# A helical minibinder against the mercuric resistance operon regulatory protein

The target is the bacterial mercuric resistance operon regulatory protein: MNSLRTAELARRGGVNLETIRYYERRGLLAKPPRTPAGYRTFDAEAVRRLRFIKQAQALGFSLKEVRELLALRLDARTSCADVRSRAETKLADIEAKIKMLRAMKNALSKIVAACSGRGPISACPILDALDGREPKKEPPSTPRRKGGERR

The 68-residue binder starts as: QSYDVDAMERRFRALKAEGYDRAARRLKALREAVDDAIQENPPPGDMNRLLALYSAISDVIDEDEARQ

Structure prediction before any mutation:
Amino acid sequence: MNSLRTAELARRGGVNLETIRYYERRGLLAKPPRTPAGYRTFDAEAVRRLRFIKQAQALGFSLKEVRELLALRLDARTSCADVRSRAETKLADIEAKIKMLRAMKNALSKIVAACSGRGPISACPILDALDGREPKKEPPSTPRRKGGERR
Amino acid sequence: QSYDVDAMERRFRALKAEGYDRAARRLKALREAVDDAIQENPPPGDMNRLLALYSAISDVIDEDEARQ
């Protein structure tokens, strides 16, 4: 059986030693047996666990969500459907972020396109937009009522 | 973000200076707050400081419990 000291585990997992200590304390990584001299000894399963955590984080899962995935894996009553459900939620979160970033890109592109790059800074369309200057609008003809909109 | 790493580091130093006998409950509470901040997936610079702080608090707690 492969026997890895903590430093070698960190190297193979691409993390620092404090990350391993944290994972061990928080149950993301099983507490290892120790040598008679007191050194931690990790096995190939520990390397696989670090890779799992890193790969899940690379896909945008938080450490809390990774812990939930690991818990599903340990429960024999769970199925691939439970994991798929968590991944679909993450995908929806990512899609919402893409939509938001696309909206931000479009808004900034319009602001930039309105600027010739010429003229005094006091009339800069980009700065005006960031100062909160908005297109003129008619005042609302139907005030917000009954919804408790006033604070 | 819902955390202030500078404040947490200052609090740890103050609690450490009080000594474990007087600060044990508050050290454990601070470690929980640091862990909550870690769960927010903070930027790498904050993450490194929070992980180091978690370990430093844990070392103080472990050292006292080992002396029991």

The site centres on a target helix carrying Glu18, Thr19, Arg21, Tyr22, Arg25 and Arg26, with the stretch from Gln57 to Lys64 alongside. The binder meets it with helices 2 and 3. All structures and changes in binding here are computed, and none has been checked by experiment. Each variant is compared with the parent sequence, the best design up to that point.

## The contacts around target Tyr22 and its arginines

Applied to the starting sequence, Gln39Glu + Tyr54Phe is predicted to be binding-neutral. On helix 2, binder Gln39 hydrogen-bonds to target Tyr22 and the Lys64 backbone. Glutamate keeps the backbone bond and loses the one to Tyr22, but lies against Leu63 and Lys64 and pairs with Arg67, perhaps an even trade. On helix 3, Phe54 covers target Tyr22, Arg25 and Arg26 as the tyrosine did. The parent stays.

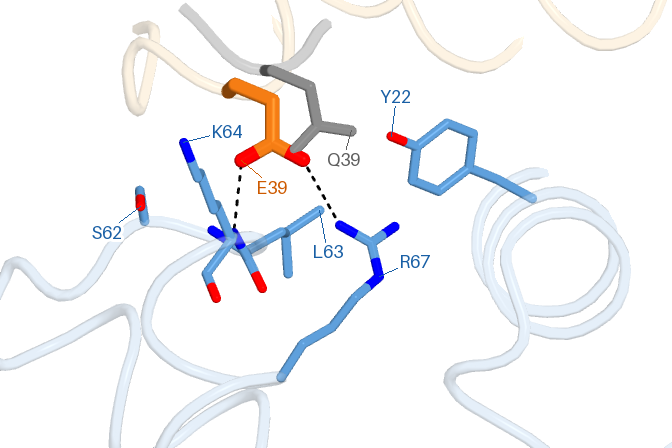
Gln39Glu beside target Tyr22, Leu63, Lys64 and Arg67, with the old side chain gray, the new one orange and target residues blue. These views use one predicted model apiece and draw its polar contacts as dashes; only those that persist from model to model count as bonds in the text.

In the Asp59Glu variant, predicted recognition of the target about equals the parent's. Either acid at this helix 3 position forms a salt bridge with target Arg21, so the extra length seems to add nothing. Aspartate remains.

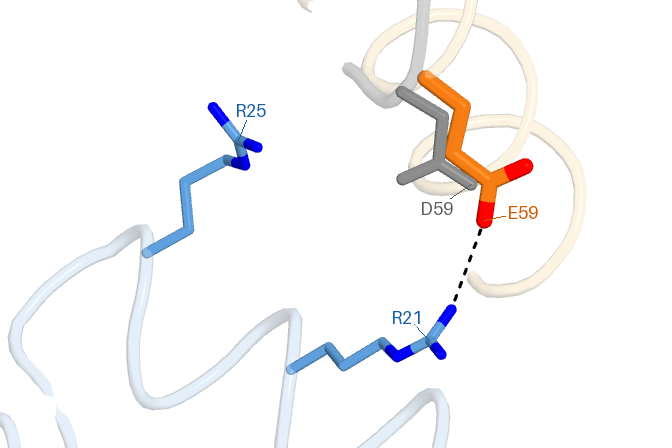
Asp59Glu with target Arg21 and Arg25.

Leu51Phe brings a large gain in modelled complex formation. On helix 3, the leucine touches only target Tyr22, whereas phenylalanine also reaches Glu18, Thr19 and Leu63, and binder Ala52 now settles against Glu18. The broad ring probably fills space that leucine leaves open. This variant becomes the parent.

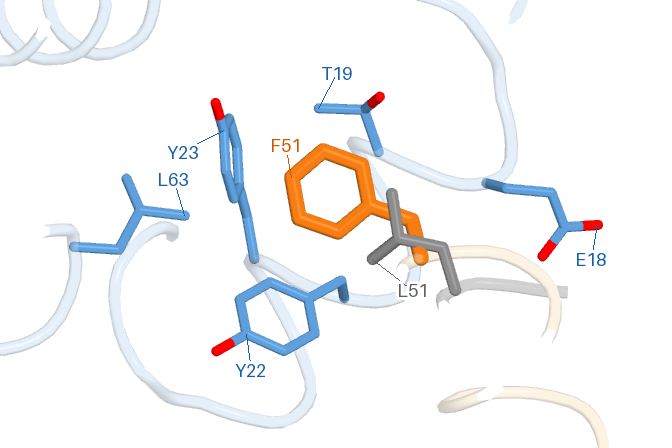
Leu51Phe among target Glu18, Thr19, Tyr22 and Leu63.

Ile38Glu is predicted to strongly disfavor binding. The isoleucine, on helix 2, rests against target Tyr22, and with glutamate no reliable complex emerges. Pressing a carboxylate into a nonpolar contact would be costly, which may be the reason. Isoleucine stays.

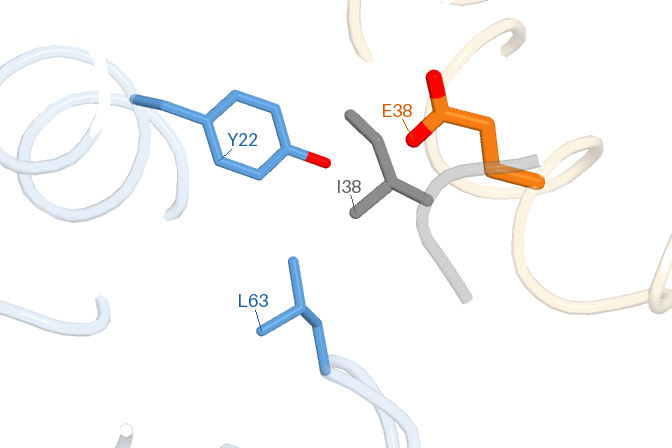
Ile38Glu near target Tyr22 and Leu63.

With Ile38Val + Gln39Leu, computed recognition is far poorer than the parent's. Valine still touches target Tyr22. Leucine stays against Lys64 but cannot make Gln39's hydrogen bonds to Tyr22 and the backbone of Leu63 and Lys64. Either the smaller side chain or the lost bonds could be responsible, and neither mutation is kept.

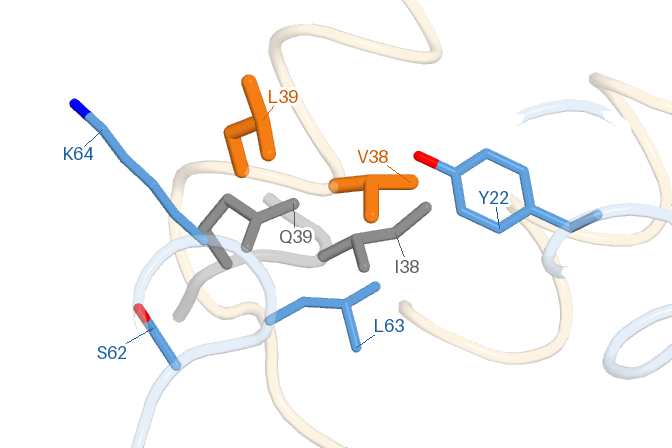
Ile38Val + Gln39Leu with target Tyr22, Leu63 and Lys64.

## The face of helix 3

For Phe51Glu + Ser58Ala, the prediction is a large loss of binding. The mutations replace the ring that lies among target Glu18, Thr19, Tyr22 and Leu63, and trim the serine touching Arg25. The variant cannot be placed with confidence. I suspect the new charge near Glu18, though the pair is not separated, and the parent stands.

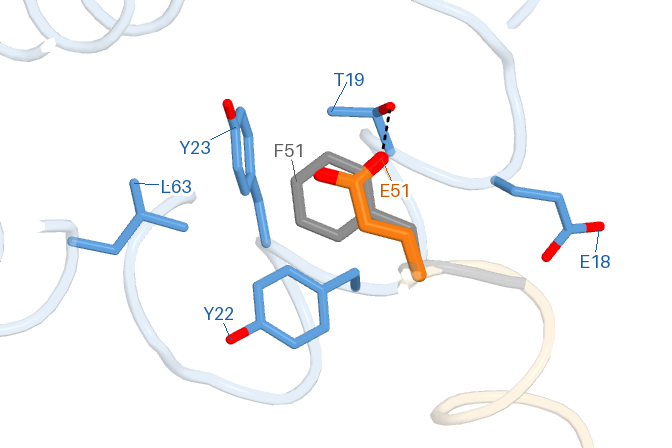
Phe51Glu with target Glu18, Thr19, Tyr22 and Leu63.

Asp59Gln disfavors binding in the model. In this parent, the binder's aspartate forms salt bridges with target Arg21 and Arg25, while the neutral glutamine makes no lasting contact. Losing those bridges may matter in this background, and aspartate is retained.

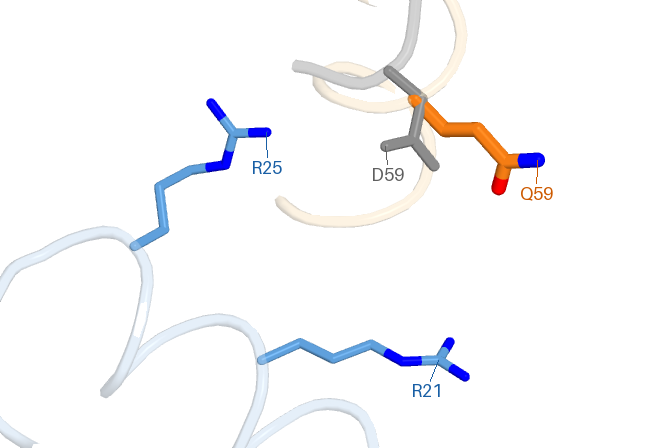
Asp59Gln beside target Arg21 and Arg25.

In the Glu40Gln + Ser55Asn variant, predicted recognition improves on the parent's. Binder position 40, on helix 2, has no persistent target contact with either residue. Ser55 hydrogen-bonds to target Glu18, and asparagine extends this to the Glu18 backbone and Arg25 while leaning on Arg21. An amide both donates and accepts hydrogen bonds, which suits these oppositely charged neighbours. Asn55 is the likelier contributor, but removing the charge at 40 could also count. Both mutations enter the parent.

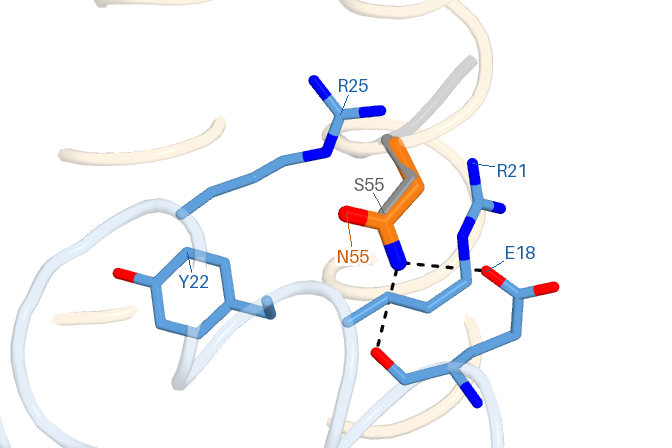
Ser55Asn among target Glu18, Arg21, Tyr22 and Arg25.

Phe51Met makes essentially no difference to computed binding. Methionine keeps the contacts with target Thr19 and Tyr22 but gives up Leu63. A long, flexible nonpolar chain can apparently stand in for the ring. Phenylalanine stays.

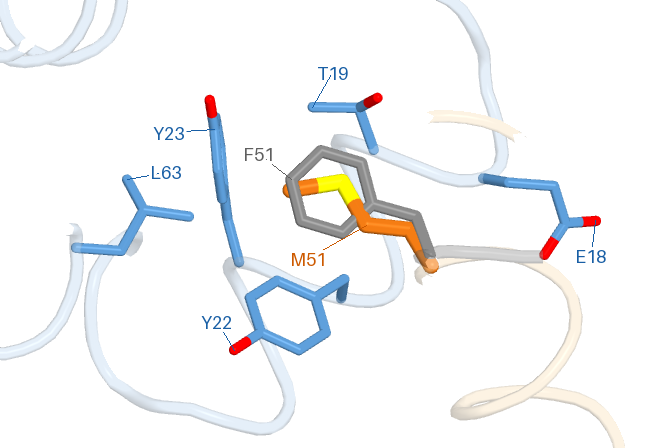
Phe51Met with target Thr19, Tyr22 and Leu63.

Asp59Val is predicted to be binding-neutral. Valine loses the salt bridges to target Arg21 and Arg25 and only grazes the latter. The contacts do not explain why this is tolerated when glutamine was not, although the parent has changed in between. The bridges look dispensable here, but Asp59 remains.

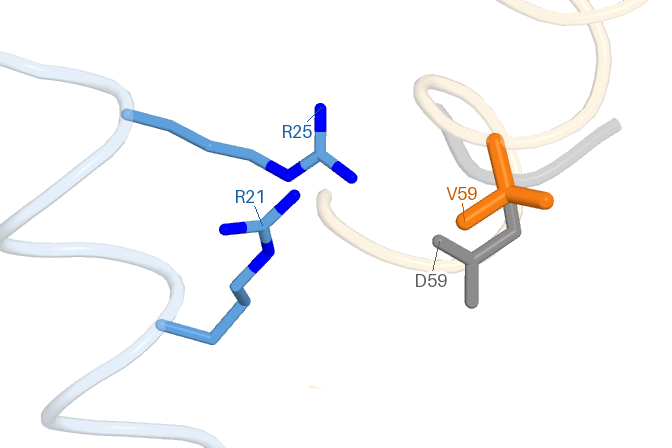
Asp59Val beside target Arg21 and Arg25.

With Asn55Gln, modelled recognition falls far below the parent's. The longer amide still touches target Arg21 but loses the hydrogen bonds to Glu18 and Arg25. Elsewhere, binder Asp59 lets go of Arg25, Gln39 no longer lies against Lys64, and Arg31 approaches the like-charged Arg25. A new bond from binder Asn41 to the Gln57 backbone does not compensate. Since the functional group is unchanged, reach is probably what matters, and asparagine stays.

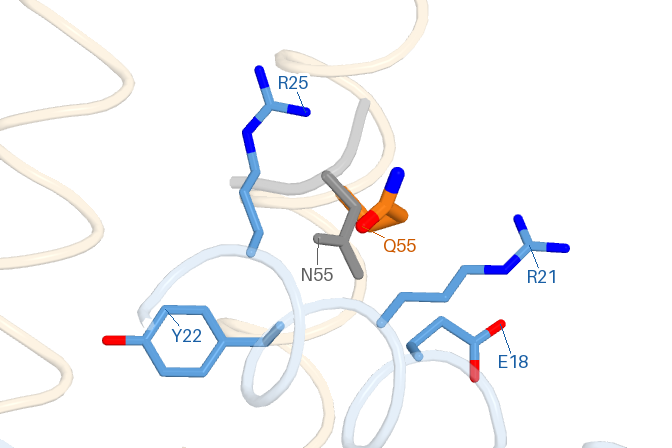
Asn55Gln with target Glu18, Arg21, Tyr22 and Arg25.

Asn55Gln + Ser58Ala gives a large predicted loss. Gln55 lies against target Arg21 and Tyr22 without asparagine's hydrogen bonds, and Ala58 touches Arg25 as serine did. Again binder Asp59 loses Arg25 and Arg31 moves near it. Asn55Gln alone does comparable damage, so we learn little about alanine. The parent is unchanged.

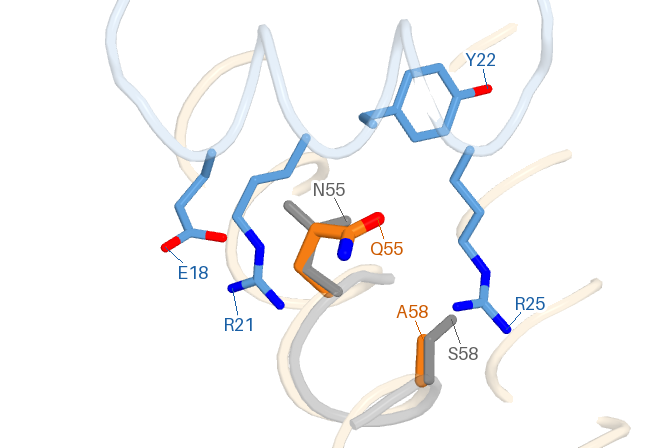
Asn55Gln + Ser58Ala with target Glu18, Arg21, Tyr22 and Arg25.

## Helix 2, the loop and helix 3 together

Gln39Tyr + Asn55Glu strongly disfavors computed binding. Tyr39 still touches target Lys64 but trades the bonds to Tyr22 and the Lys64 backbone for one to Arg67. Glu55 pairs with Arg21 and Arg25 and bonds to the Tyr22 backbone, but loses Glu18. As with glutamine at 55, binder Asp59 releases Arg25 and Arg31 draws close to it. The longer side chain may again disturb the fit, though Tyr39 could share the blame. Neither is kept.

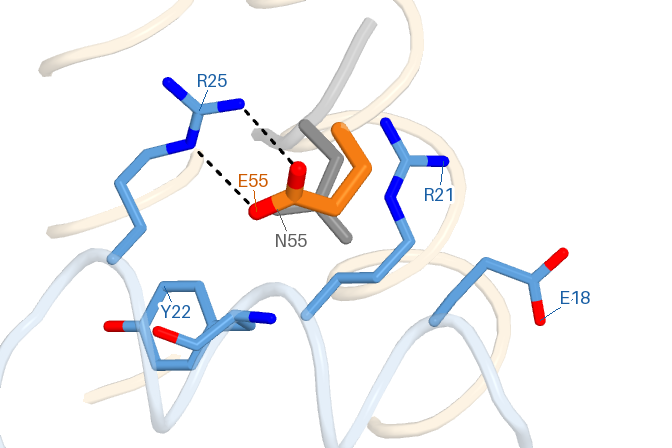
Asn55Glu among target Glu18, Arg21, Tyr22 and Arg25.

In the Asp35Val + Gln39Leu variant, predicted recognition is far poorer than in the parent. On helix 2, Asp35 hydrogen-bonds to target Tyr22 and pairs with Arg26, while Gln39 links Tyr22 to the Lys64 backbone. Nonpolar side chains can do neither job, which may be why no dependable binding mode appears. Both original residues stay.

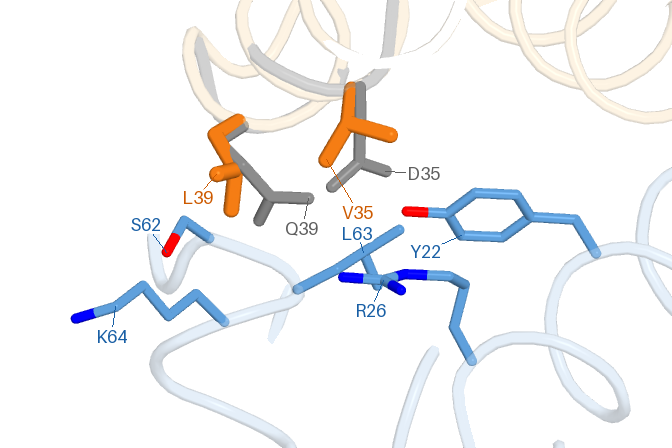
Asp35Val + Gln39Leu, laid onto the parent's pose, with target Tyr22, Arg26 and Lys64.

For Asn41Val + Asp59Asn, the modelled consequence is a large loss. In the binder's loop, Asn41 only brushes target Gln57, Gly60 and Phe61, whereas valine presses against Gly60 and Ser62. Asn59 replaces the salt bridges to Arg21 and Arg25 with hydrogen bonds. Binder Ile38 gains contact with Leu63, but Gln39 loses its bond to Tyr22. The loop mutation may shift helix 2, though its effect is not isolated. The parent stands.

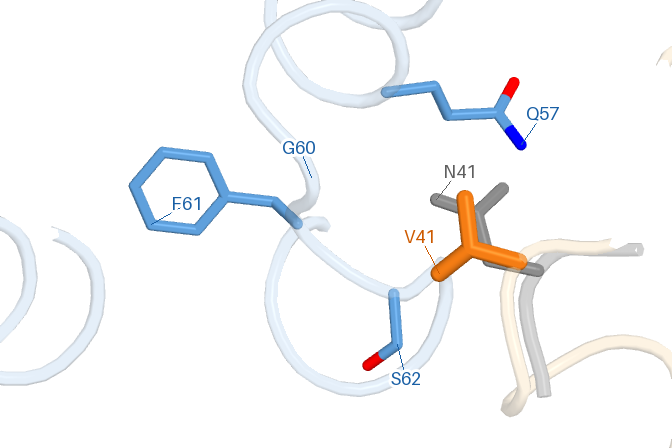
Asn41Val beside target Gln57, Gly60, Phe61 and Ser62.

Pro43Ser + Phe51Glu is predicted to strongly disfavor binding. Binder loop position 43 makes no sustained target contact either way, although removing proline could loosen the loop. Glu51 hydrogen-bonds to target Thr19 and touches Tyr22 but loses Leu63, and binder Gln39 loses its Tyr22 bond and its packing against Lys64. Charge probably suits position 51 poorly, though glutamate is never tried there alone. Neither mutation is adopted.

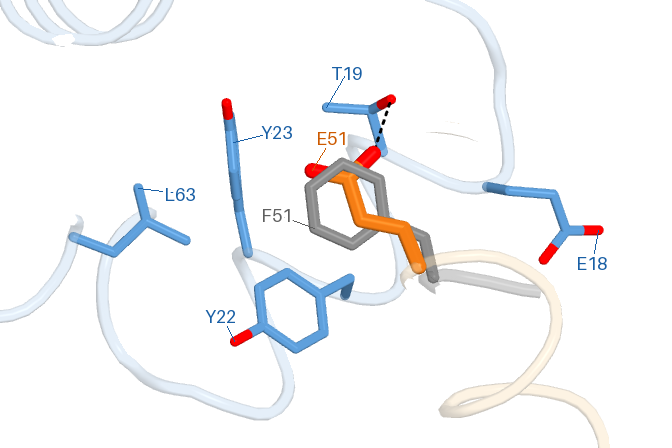
Phe51Glu among target Glu18, Thr19, Tyr22 and Leu63.

## What the target wants

The best design carries Glu40Gln + Leu51Phe + Ser55Asn. It has a confidently modelled interface and is predicted to bind far better than the starting sequence.

Its sequence is: QSYDVDAMERRFRALKAEGYDRAARRLKALREAVDDAIQQNPPPGDMNRLFALYNAISDVIDEDEARQ

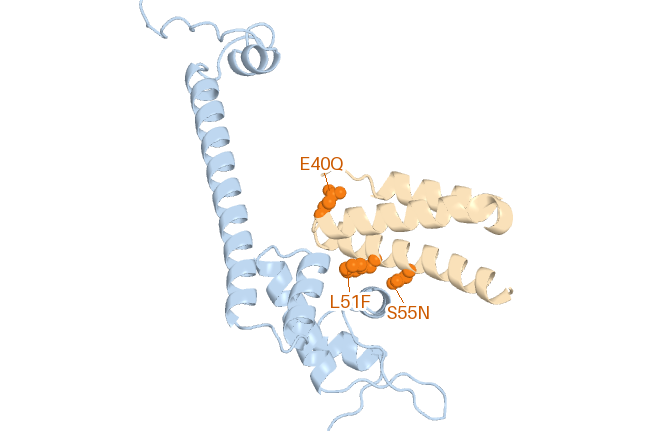
The final complex, with the target pale blue, the binder pale orange and the side chains that differ from the start as orange spheres.

The predictions favor nonpolar packing around target Tyr22, supplied by isoleucine at binder position 38, phenylalanine or methionine at 51, and an aromatic ring at 54. They also favor polar side chains beside that packing. Asn55 has the reach to link target Glu18 and Arg25, while Asp35 and Gln39 bond to Tyr22 and engage Arg26 and the Lys64 backbone, although those two are only tested in paired mutations.

Binder Asp59 and Asp62 complement the target's arginines. Position 59 is the more ambiguous lesson, tolerating glutamate or valine but not glutamine in the backgrounds tried, and 62 is untested.

The predictions argue against glutamate at 38 and glutamine at 55 and, less directly, against glutamate at 51 or 55 and leucine or tyrosine at 39. An added salt bridge is no guarantee of better predicted binding when the surrounding fit is lost.